Nanobody mutations against a Rap1a immunity protein domain

A loop phenylalanine, with its flat, nonpolar ring, stands out among the helices and loops of this target site. It belongs to a Rap1a immunity protein domain-containing protein from Sinorhizobium sp. GL28.

Target sequence: MKSIILAASMLTTLPSISLAEFIDGNEIYKRCEGPNAVSVATYAMGVADTYDLLVRYEKTTPFFCIPLQVSARQLKDVMCRYLREHPENRQQGAAGLGAVAFREAWPCS

Starting nanobody (VHH) sequence: EVQLQASGGGLVQAGGSLRLSCAASRSLSSLLITGWYRQAPGKQRELVASIFVDGGTHYPDSVKGRFAISRDNAENTVYLQMNSLKPEDTAVYYCNTLTFSLMEFWGQGTQVTVSS

Folding the sequences together gives this model.
């Protein structure tokens, strides 16, 4: 004899799916200035390798053209210099910032 | 999350022109690469144009000289101008973007049909 159907519409606010940016330019720049600078070189190598794979699979013109003899230390120095000189971009994802830094340093002809 | 809205498709005679638009849900300066792909029935999706955040563009040989990609940063919109259209340009056209975190987002397709 009792059916109180109060459908409370729970507007479940689903959590916004944040764009999962693993690391941004602020974090990399902090490492550039501290004792963890070797981790920036490792990260920069990963960025370069990932863009090389994208070029191969998409068969597009490469974003940047790193010479064969460039060392991981040079990749770090280029990325850290870009971040130092462009504080206005540090909030962006570090992978894209690495690509822009490498393109600035080593444009393709 | 990036939302892309493609528009401007339609039916056009061979030799004609169309302009496609891709409106982005956030500033184009926050997108690393934005581009246009097409897919004809029974074929793999293929790149037809891209524009980098620095304004650099790229085209495959099949459309070079006939298609031009451009952008309007104030309107967060990327355009594809398609000239000298051929029946083999008939496809569903998609815009896509790659963010600075290497995440890819796609718009809905817009149909382009080129009649002989």
């Amino acid at each position: 004899m009792k059916s109180i159907i109060l459908a409370a519409s729970m507007l479940t606010t689903l959590p916004s799916i944040s764009l999962a940016e693993f690391i941004d330019g602020n974090e990399i720049y902090k490492r550039c200035e501290g004792p963890n600078a070797v981790s920036v070189a490792t990260y920069a190598m990963g960025v370069a390798d990932t863009y090389d794979l994208l070029v191969r699979y998409e068969k597009t013109t490469p974003f940047f053209c790193i010479p064969l003899q460039v060392s991981a230390r040079q990749l770090k120095d280029v990325m850290c210099r870009y971040l130092r000189e462009h504080p206005e971009n540090r909030q962006q994802g570090a992978a894209g910032l690495g690509a822009v830094a490498f393109r600035e340093a080593w444009p393709c002809s | 999350e990036v939302q892309l809205q493609a528009s401007g498709g339609g039916l056009v005679q061979a030799g004609g022109s169309l302009r496609l638009s891709c409106a982005a849900s956030r500033s184009l300066s926050s997108l690393l690469i934005t581009g246009w792909y097409r897919q004809a029935p029974g074929k793999q999706r293929e790149l037809v144009a891209s524009i980098f955040v620095d304004g650099g563009t790229h085209y495959p040989d099949s459309v070079k000289g006939r298609f031009a990609i451009s952008r309007d940063n104030a309107e967060n919109t990327v355009y594809l101008q398609m000239n000298s259209l051929k029946p083999e340009d008939t496809a569903v056209y998609y815009c896509n973007t790659l963010t600075f975190s290497l995440m890819e987002f796609w718009g809905q397709g817009t149909q382009v049909t080129v009649s002989s």

Every binding verdict here is computed from predicted structures, and nothing is measured. Residues are numbered sequentially along each chain, not by an antibody scheme. All mutations are in the binder, whose recognition loops are CDR1, CDR2 and CDR3. Each variant is compared with the parent sequence, the best design so far. The starting nanobody has no reliable placement on the target.

S29Y in CDR1 with S101N in CDR3: keep or toss, binding-wise?

Result: Keep; predicted binding improves, and both mutations enter the parent sequence. The binder now settles on the target, with its Asn101 against target Phe22 and its Tyr29 backbone hydrogen bonding to target Gln92. A backbone bond needs no particular side chain, but this variant alone cannot apportion the credit.

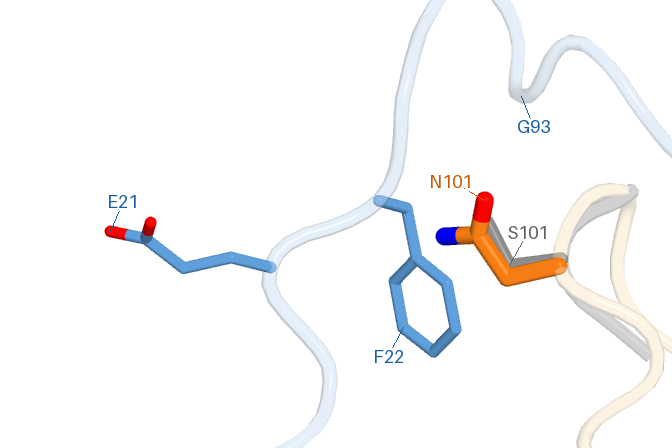
S101N near target Glu21, Phe22 and Gly93, with the old side chain gray, the new one orange and target residues blue. Here and below, any dashes link polar atoms that lie close in one sampled model; only those that persist from model to model count as bonds in the text.

What consequence does E104P, in CDR3, have for target engagement?

Result: Engagement is predicted to strengthen, and Pro104 is carried forward. Neither the glutamate nor the proline touches the target consistently, so contacts do not explain the gain. Proline restricts backbone motion and may help hold the loop in a useful shape.

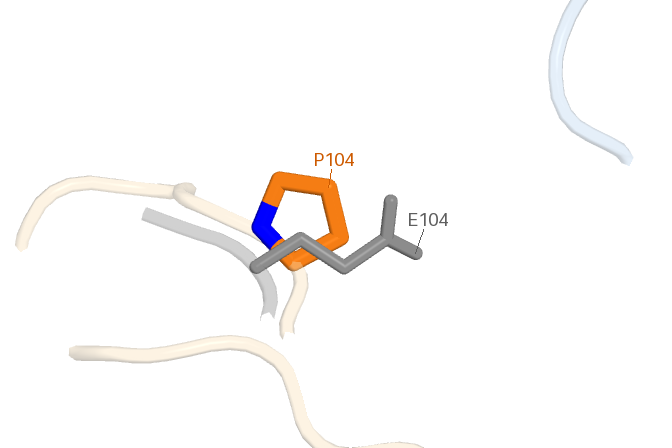
E104P, with no target residue close enough to be drawn.

Do S30I and I33L, both in CDR1, improve complementarity with the target?

Result: No, modelled binding worsens greatly, and both are dropped. Binder Ile30 rests on target Gln92, which the serine only grazes, and binder Leu33 meets target Phe63 as the isoleucine does. Elsewhere, binder Leu32 loses target Phe63 while binder Phe52 gains target Val100. These modest shifts do not clearly account for so large a loss.

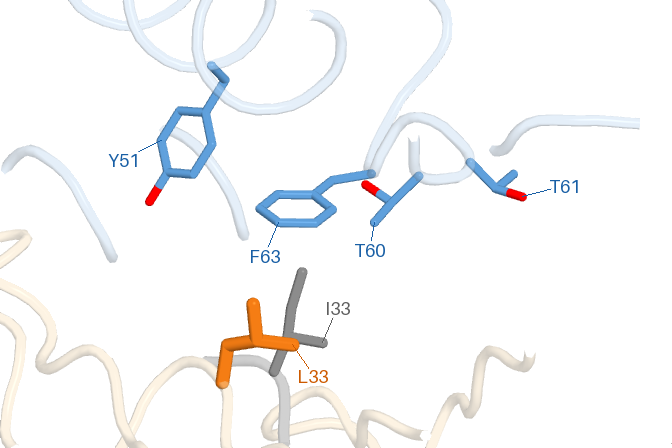
I33L beside target Tyr51, Thr60, Thr61 and Phe63.

What's the binding verdict on G56L in CDR2 with F100W in CDR3?

Result: Unfavorable, with much weaker predicted binding, so the parent sequence stands. In the parent, binder Gly56 brushes target Arg103, while binder Phe100 lies across target Gln92, Gly93, Gly96, Leu97 and Val100 and shares a backbone-to-backbone hydrogen bond with that Gly96. The variant cannot be placed reliably. Both mutations add bulk, and either could crowd the interface.

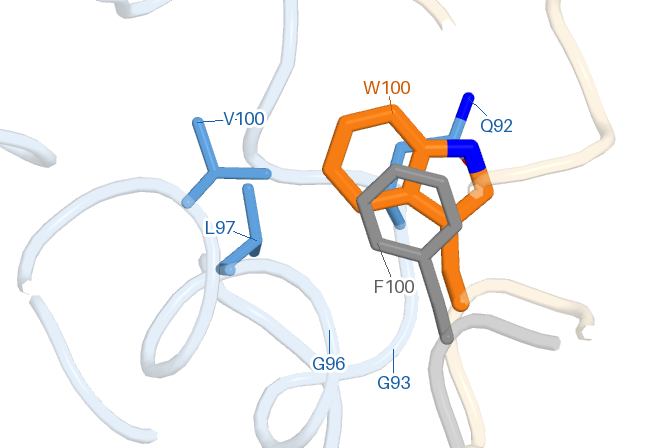
F100W with target Gln92, Gly93, Gly96, Leu97 and Val100.

Is the variant with S30Q in CDR1 and H58K in CDR2 predicted to bind more strongly?

Result: Yes, it is predicted to bind far more strongly, and both mutations are kept. Binder position 30 still only grazes target Gln92. Binder Lys58 retains the histidine's contact with target Thr61 and also reaches target Phe63, plausibly because lysine's long hydrocarbon stem can lie against a ring. Binder Leu32 moves from target Phe63 to Ala99, and binder Leu47 and Ser50 gain target Thr60 and Phe63, respectively. The credit belongs to the pair.

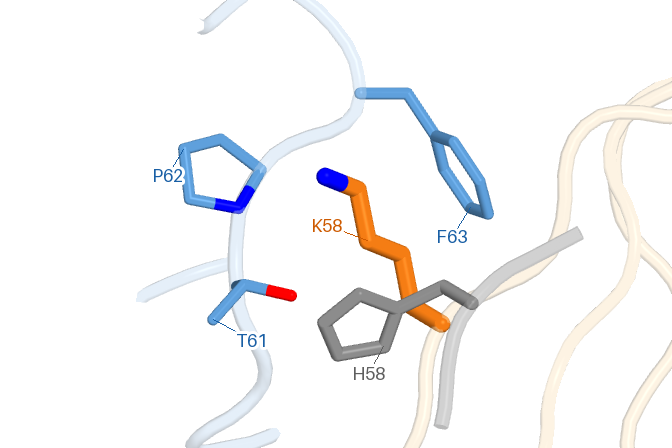
H58K beside target Thr61, Pro62 and Phe63.

F52Y in CDR2: keep or toss for binding?

Result: Toss; predicted binding worsens sharply. Binder Phe52 sits against target Phe63, Val100 and Arg103. Tyrosine adds a hydrogen bond to the backbone of target Pro62 but gives up Val100, and binder Leu32 slips from target Gly96 and Ala99 back to Phe63. Accommodating the hydroxyl seems to cost more in packing than the new bond repays.

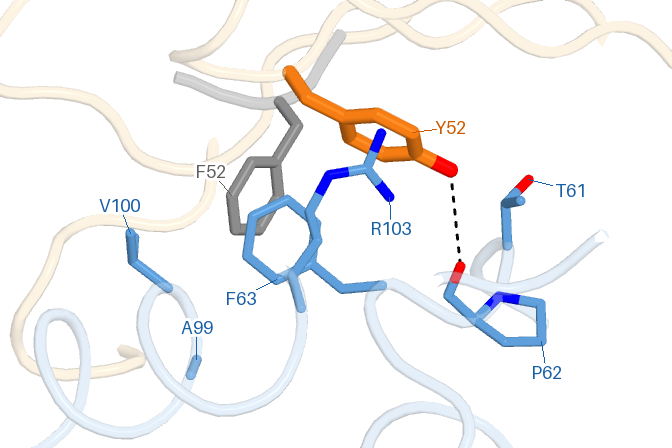
F52Y among target Pro62, Phe63, Val100 and Arg103.

How does F52T, at the same CDR2 position, affect target engagement?

Result: Much weaker engagement is expected, and binder Phe52 stays. Its ring spans target Phe63, Val100 and Arg103, whereas the threonine variant finds no dependable position. A short, polar side chain probably cannot cover that surface.

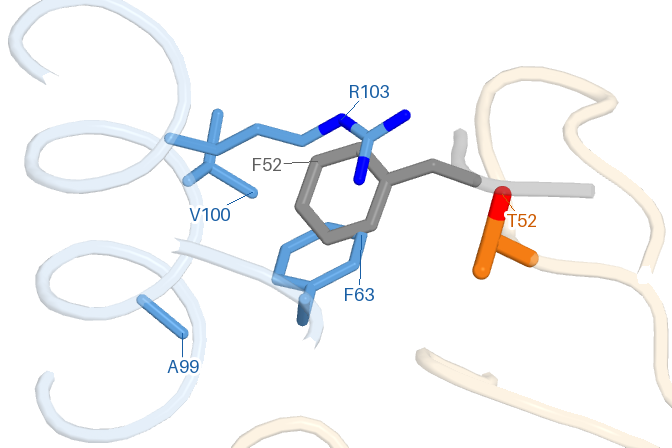
F52T with target Phe63, Ala99, Val100 and Arg103.

Do Q30S in CDR1 and M103A in CDR3 improve the fit at the interface?

Result: No, computed binding is far worse, and neither is kept. In the parent sequence, binder Gln30 skims target Gln92 and binder Met103 leans on target Phe22; the variant has no settled binding mode. Earlier parents dock with serine at 30, so losing methionine's flexible, nonpolar reach is the likelier cause, though it is not tested alone.

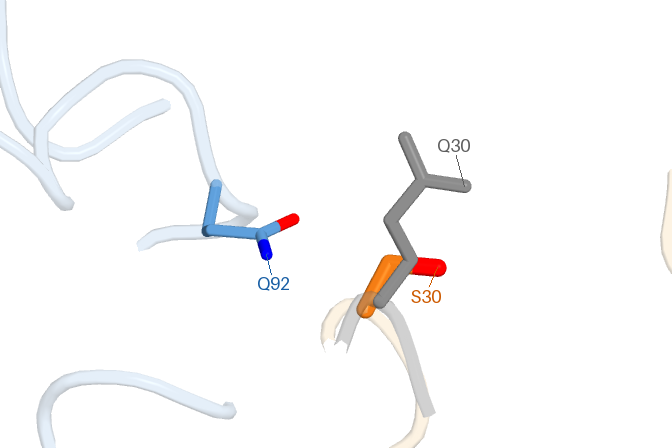
Q30S near target Gln92, with the variant laid onto the parent's pose.

What's the binding verdict on I33K in CDR1 with I51V in CDR2?

Result: Unfavorable; predicted binding is weaker, and the pair is discarded. Binder Lys33 preserves the isoleucine's contact with target Phe63 and adds a salt bridge to target Glu58. Binder Val51 loses the light touch that Ile51 has on target Phe63. Drawing a charge out of water has a cost that a salt bridge may not recover, although the shorter valine could also be responsible.

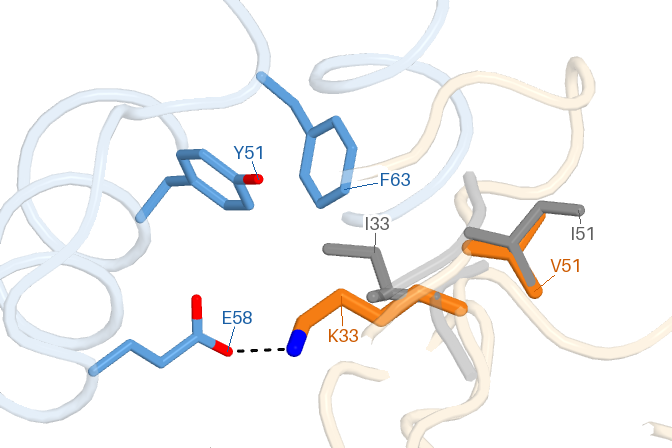
I33K and I51V with target Tyr51, Glu58 and Phe63.

Is the Y29S variant, a reversion in CDR1, predicted to bind more strongly?

Result: No, the prediction is comparable, and the parent sequence retains Tyr29. Serine makes the same backbone hydrogen bond to target Gln92, so the ring appears dispensable. This suggests that S101N supplies most of the earlier gain from S29Y with S101N.

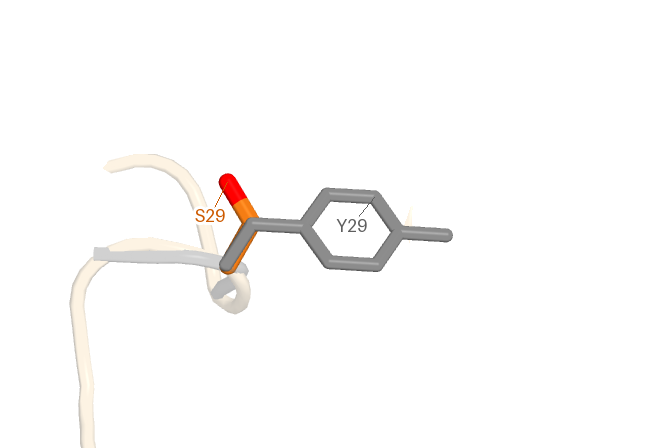
Y29S, with no target residue near enough to be shown.

I33V in CDR1 with N101S in CDR3: keep or toss, binding-wise?

Result: Toss; modelled binding falls steeply. Shortening binder Ile33 to valine removes its contact with target Phe63. Binder Ser101 only brushes target Glu21 and Ala95, where the asparagine rests on Phe22, and binder Met103 loses target Phe22 as well. The smaller side chains seem to leave these target rings less well covered, and either loss could matter.

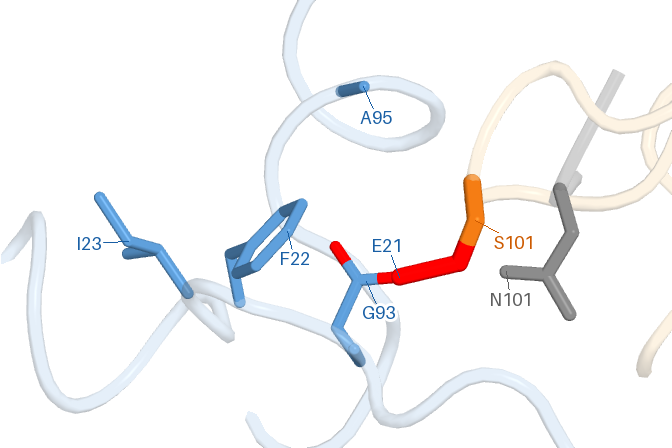
N101S near target Glu21, Phe22 and Ala95.

What does L102F, in CDR3, do to target engagement?

Result: Stronger engagement is predicted, and Phe102 joins the parent sequence. The leucine touches target Thr50 and Ala95. Phenylalanine holds these and extends to target Val47, Tyr51, Leu54 and Ala99, apparently filling a largely nonpolar pocket between helices. Binder Ile33 also gains target Tyr51, and new hydrogen bonds link binder framework Tyr37 to the backbone of target Lys59 and binder Ser50 to target Thr61. Binder Leu47 loses target Thr60.

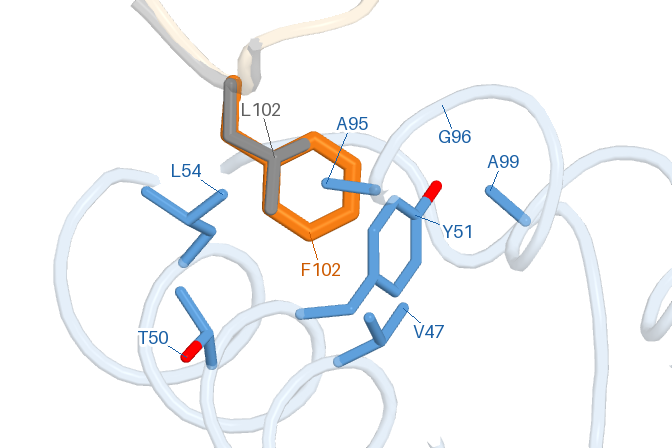
L102F among target Val47, Thr50, Tyr51, Leu54, Ala95 and Ala99.

Does D54E, in CDR2, improve complementarity with the target?

Result: No, predicted binding is much worse, so Asp54 remains. This binder aspartate lies against target Arg103 and forms a salt bridge with it. Glutamate loses that pairing and only skims target Tyr82 and Val100, while the hydrogen bonds from binder Tyr37 and Ser50 disappear. The charge is unchanged, so the extra length probably spoils the geometry.

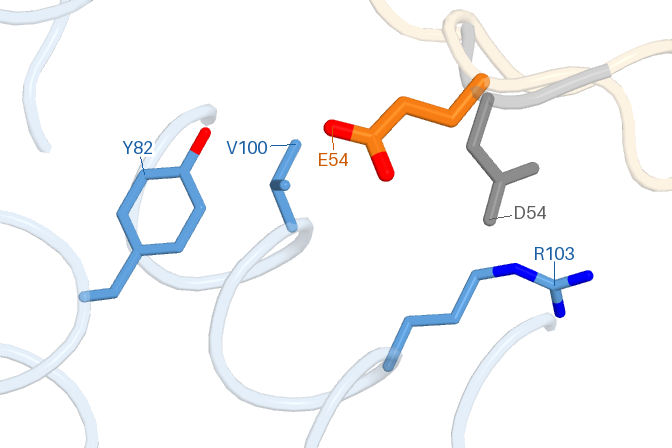
D54E with target Tyr82, Val100 and Arg103.

What's the binding verdict on F52Y now that the parent sequence carries Phe102?

Result: Unfavorable again, with far weaker computed binding, and the mutation is dropped. Binder Tyr52 holds target Phe63 and Arg103 but loses Val100. Binder Leu32 again trades target Ala99 for Phe63, and binder Tyr37 and Ser50 lose their hydrogen bonds. The repeated pattern suggests that the hydroxyl disturbs how the binder sits.

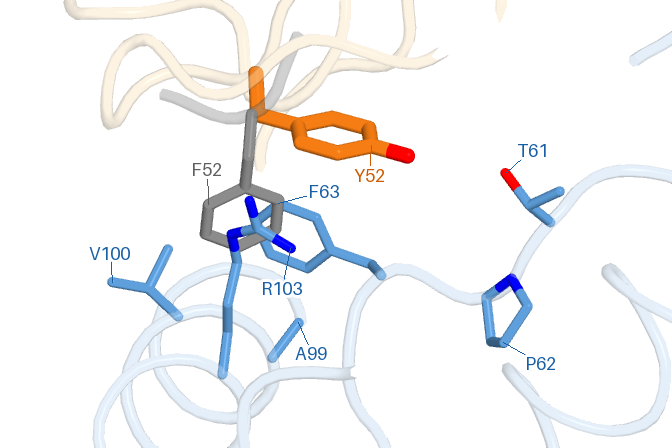
F52Y beside target Thr61, Phe63, Ala99, Val100 and Arg103.

Is the variant with Y29R in CDR1 and F100S in CDR3 predicted to bind more strongly?

Result: No, it is predicted to bind far more weakly and is set aside. No trustworthy arrangement remains to support the bond from binder position 29 to target Gln92, or the packing of binder position 100 around target Gly96. Position 29 tolerates serine, so losing the Phe100 ring is the likelier cause, but harm from arginine is not excluded.

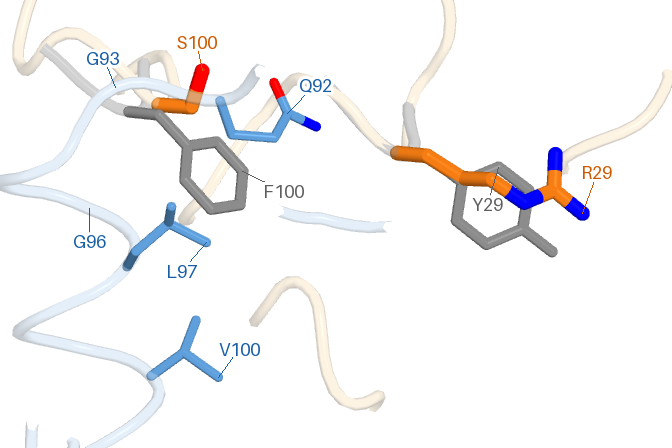
F100S and Y29R laid onto the parent's pose, with target Gln92, Gly93, Gly96, Leu97 and Val100.

F102Y in CDR3: keep or toss for binding?

Result: Toss; expected binding worsens greatly. Binder Phe102 nestles among target Val47, Thr50, Tyr51, Leu54, Ala95 and Ala99, but the tyrosine variant does not dock convincingly. A pocket that accepts leucine and prefers phenylalanine may offer a hydroxyl neither room nor a hydrogen-bond partner.

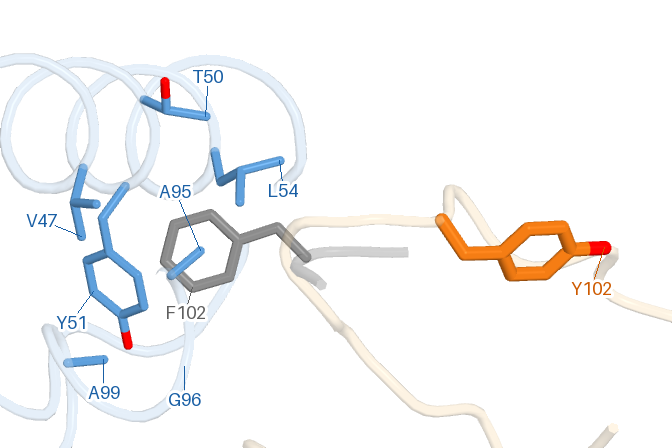
F102Y laid onto the parent's pose, with target Val47, Thr50, Tyr51, Leu54, Ala95 and Ala99.

What consequence does F52R, in CDR2, have for target engagement?

Result: Far weaker engagement is predicted, and the parent sequence stands. The packing of binder Phe52 against target Phe63, Val100 and Arg103 gives way to an uncertain placement. Repulsion from target Arg103 may contribute, but uncharged tyrosine and threonine also fare badly, so the common requirement seems to be a nonpolar ring.

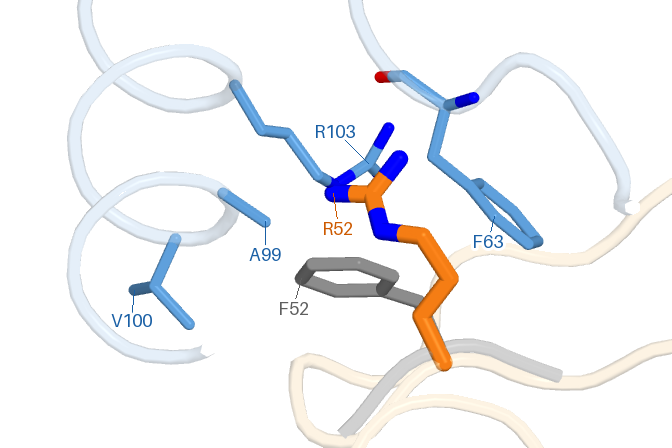
F52R laid onto the parent's pose, with target Phe63, Ala99, Val100 and Arg103.

Does N101T, in CDR3, improve complementarity at the interface?

Result: No, modelled binding worsens sharply, and Asn101 is retained. Binder Thr101 contacts target Glu21 instead of Phe22. Binder Lys58 gains hydrogen bonds to target Thr60 and the Thr61 backbone, but those from binder Tyr37 and Ser50 vanish, and binder Ile33 leaves target Tyr51. Threonine branches close to the backbone and may seat the loop differently from asparagine.

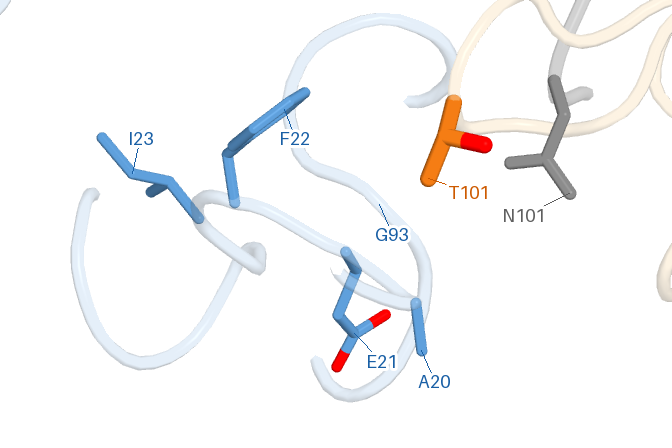
N101T near target Glu21, Phe22, Ile23 and Gly93.

The best design overall carries S29Y, S30Q, H58K, S101N, L102F and E104P. It has a confidently modelled interface and is predicted to bind far better than the starting nanobody.

Final sequence: EVQLQASGGGLVQAGGSLRLSCAASRSLYQLLITGWYRQAPGKQRELVASIFVDGGTKYPDSVKGRFAISRDNAENTVYLQMNSLKPEDTAVYYCNTLTFNFMPFWGQGTQVTVSS

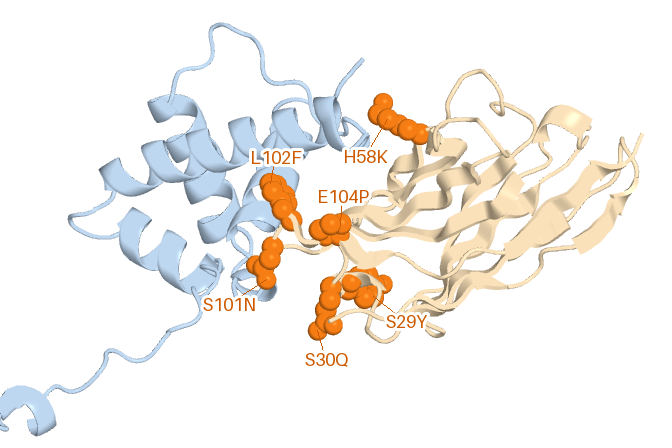
The whole final complex, with the target pale blue, the binder pale orange and side chains that differ from the start as orange spheres.

The predictions favor a binder that brings plain aromatic rings to this target. Binder Phe102 fills the pocket around target Val47, Tyr51 and Leu54, and binder Phe52 bridges target Phe63, Val100 and Arg103. Binder Phe100 covers target Gly93 and Gly96, where the absence of side chains allows a close approach, though it is changed only alongside other mutations.

Around these rings, the predictions favor a short acid at binder position 54 to meet target Arg103, and asparagine at binder position 101 against target Phe22. Paired mutations give more tentative support to binder Met103 on target Phe22 and to binder Ile33 and Lys58 on target Phe63. Binder Pro104 helps without steady contact, while binder position 29 works through its backbone with either tyrosine or serine.

The changes to avoid in the binder are a hydroxyl on the ring at 52 or 102, threonine or arginine at 52, a longer acid at 54, threonine at 101 and, probably, smaller side chains at 33, 100, 101 and 103. In these models, a new hydrogen bond or salt bridge does not rescue a variant that disturbs the packing.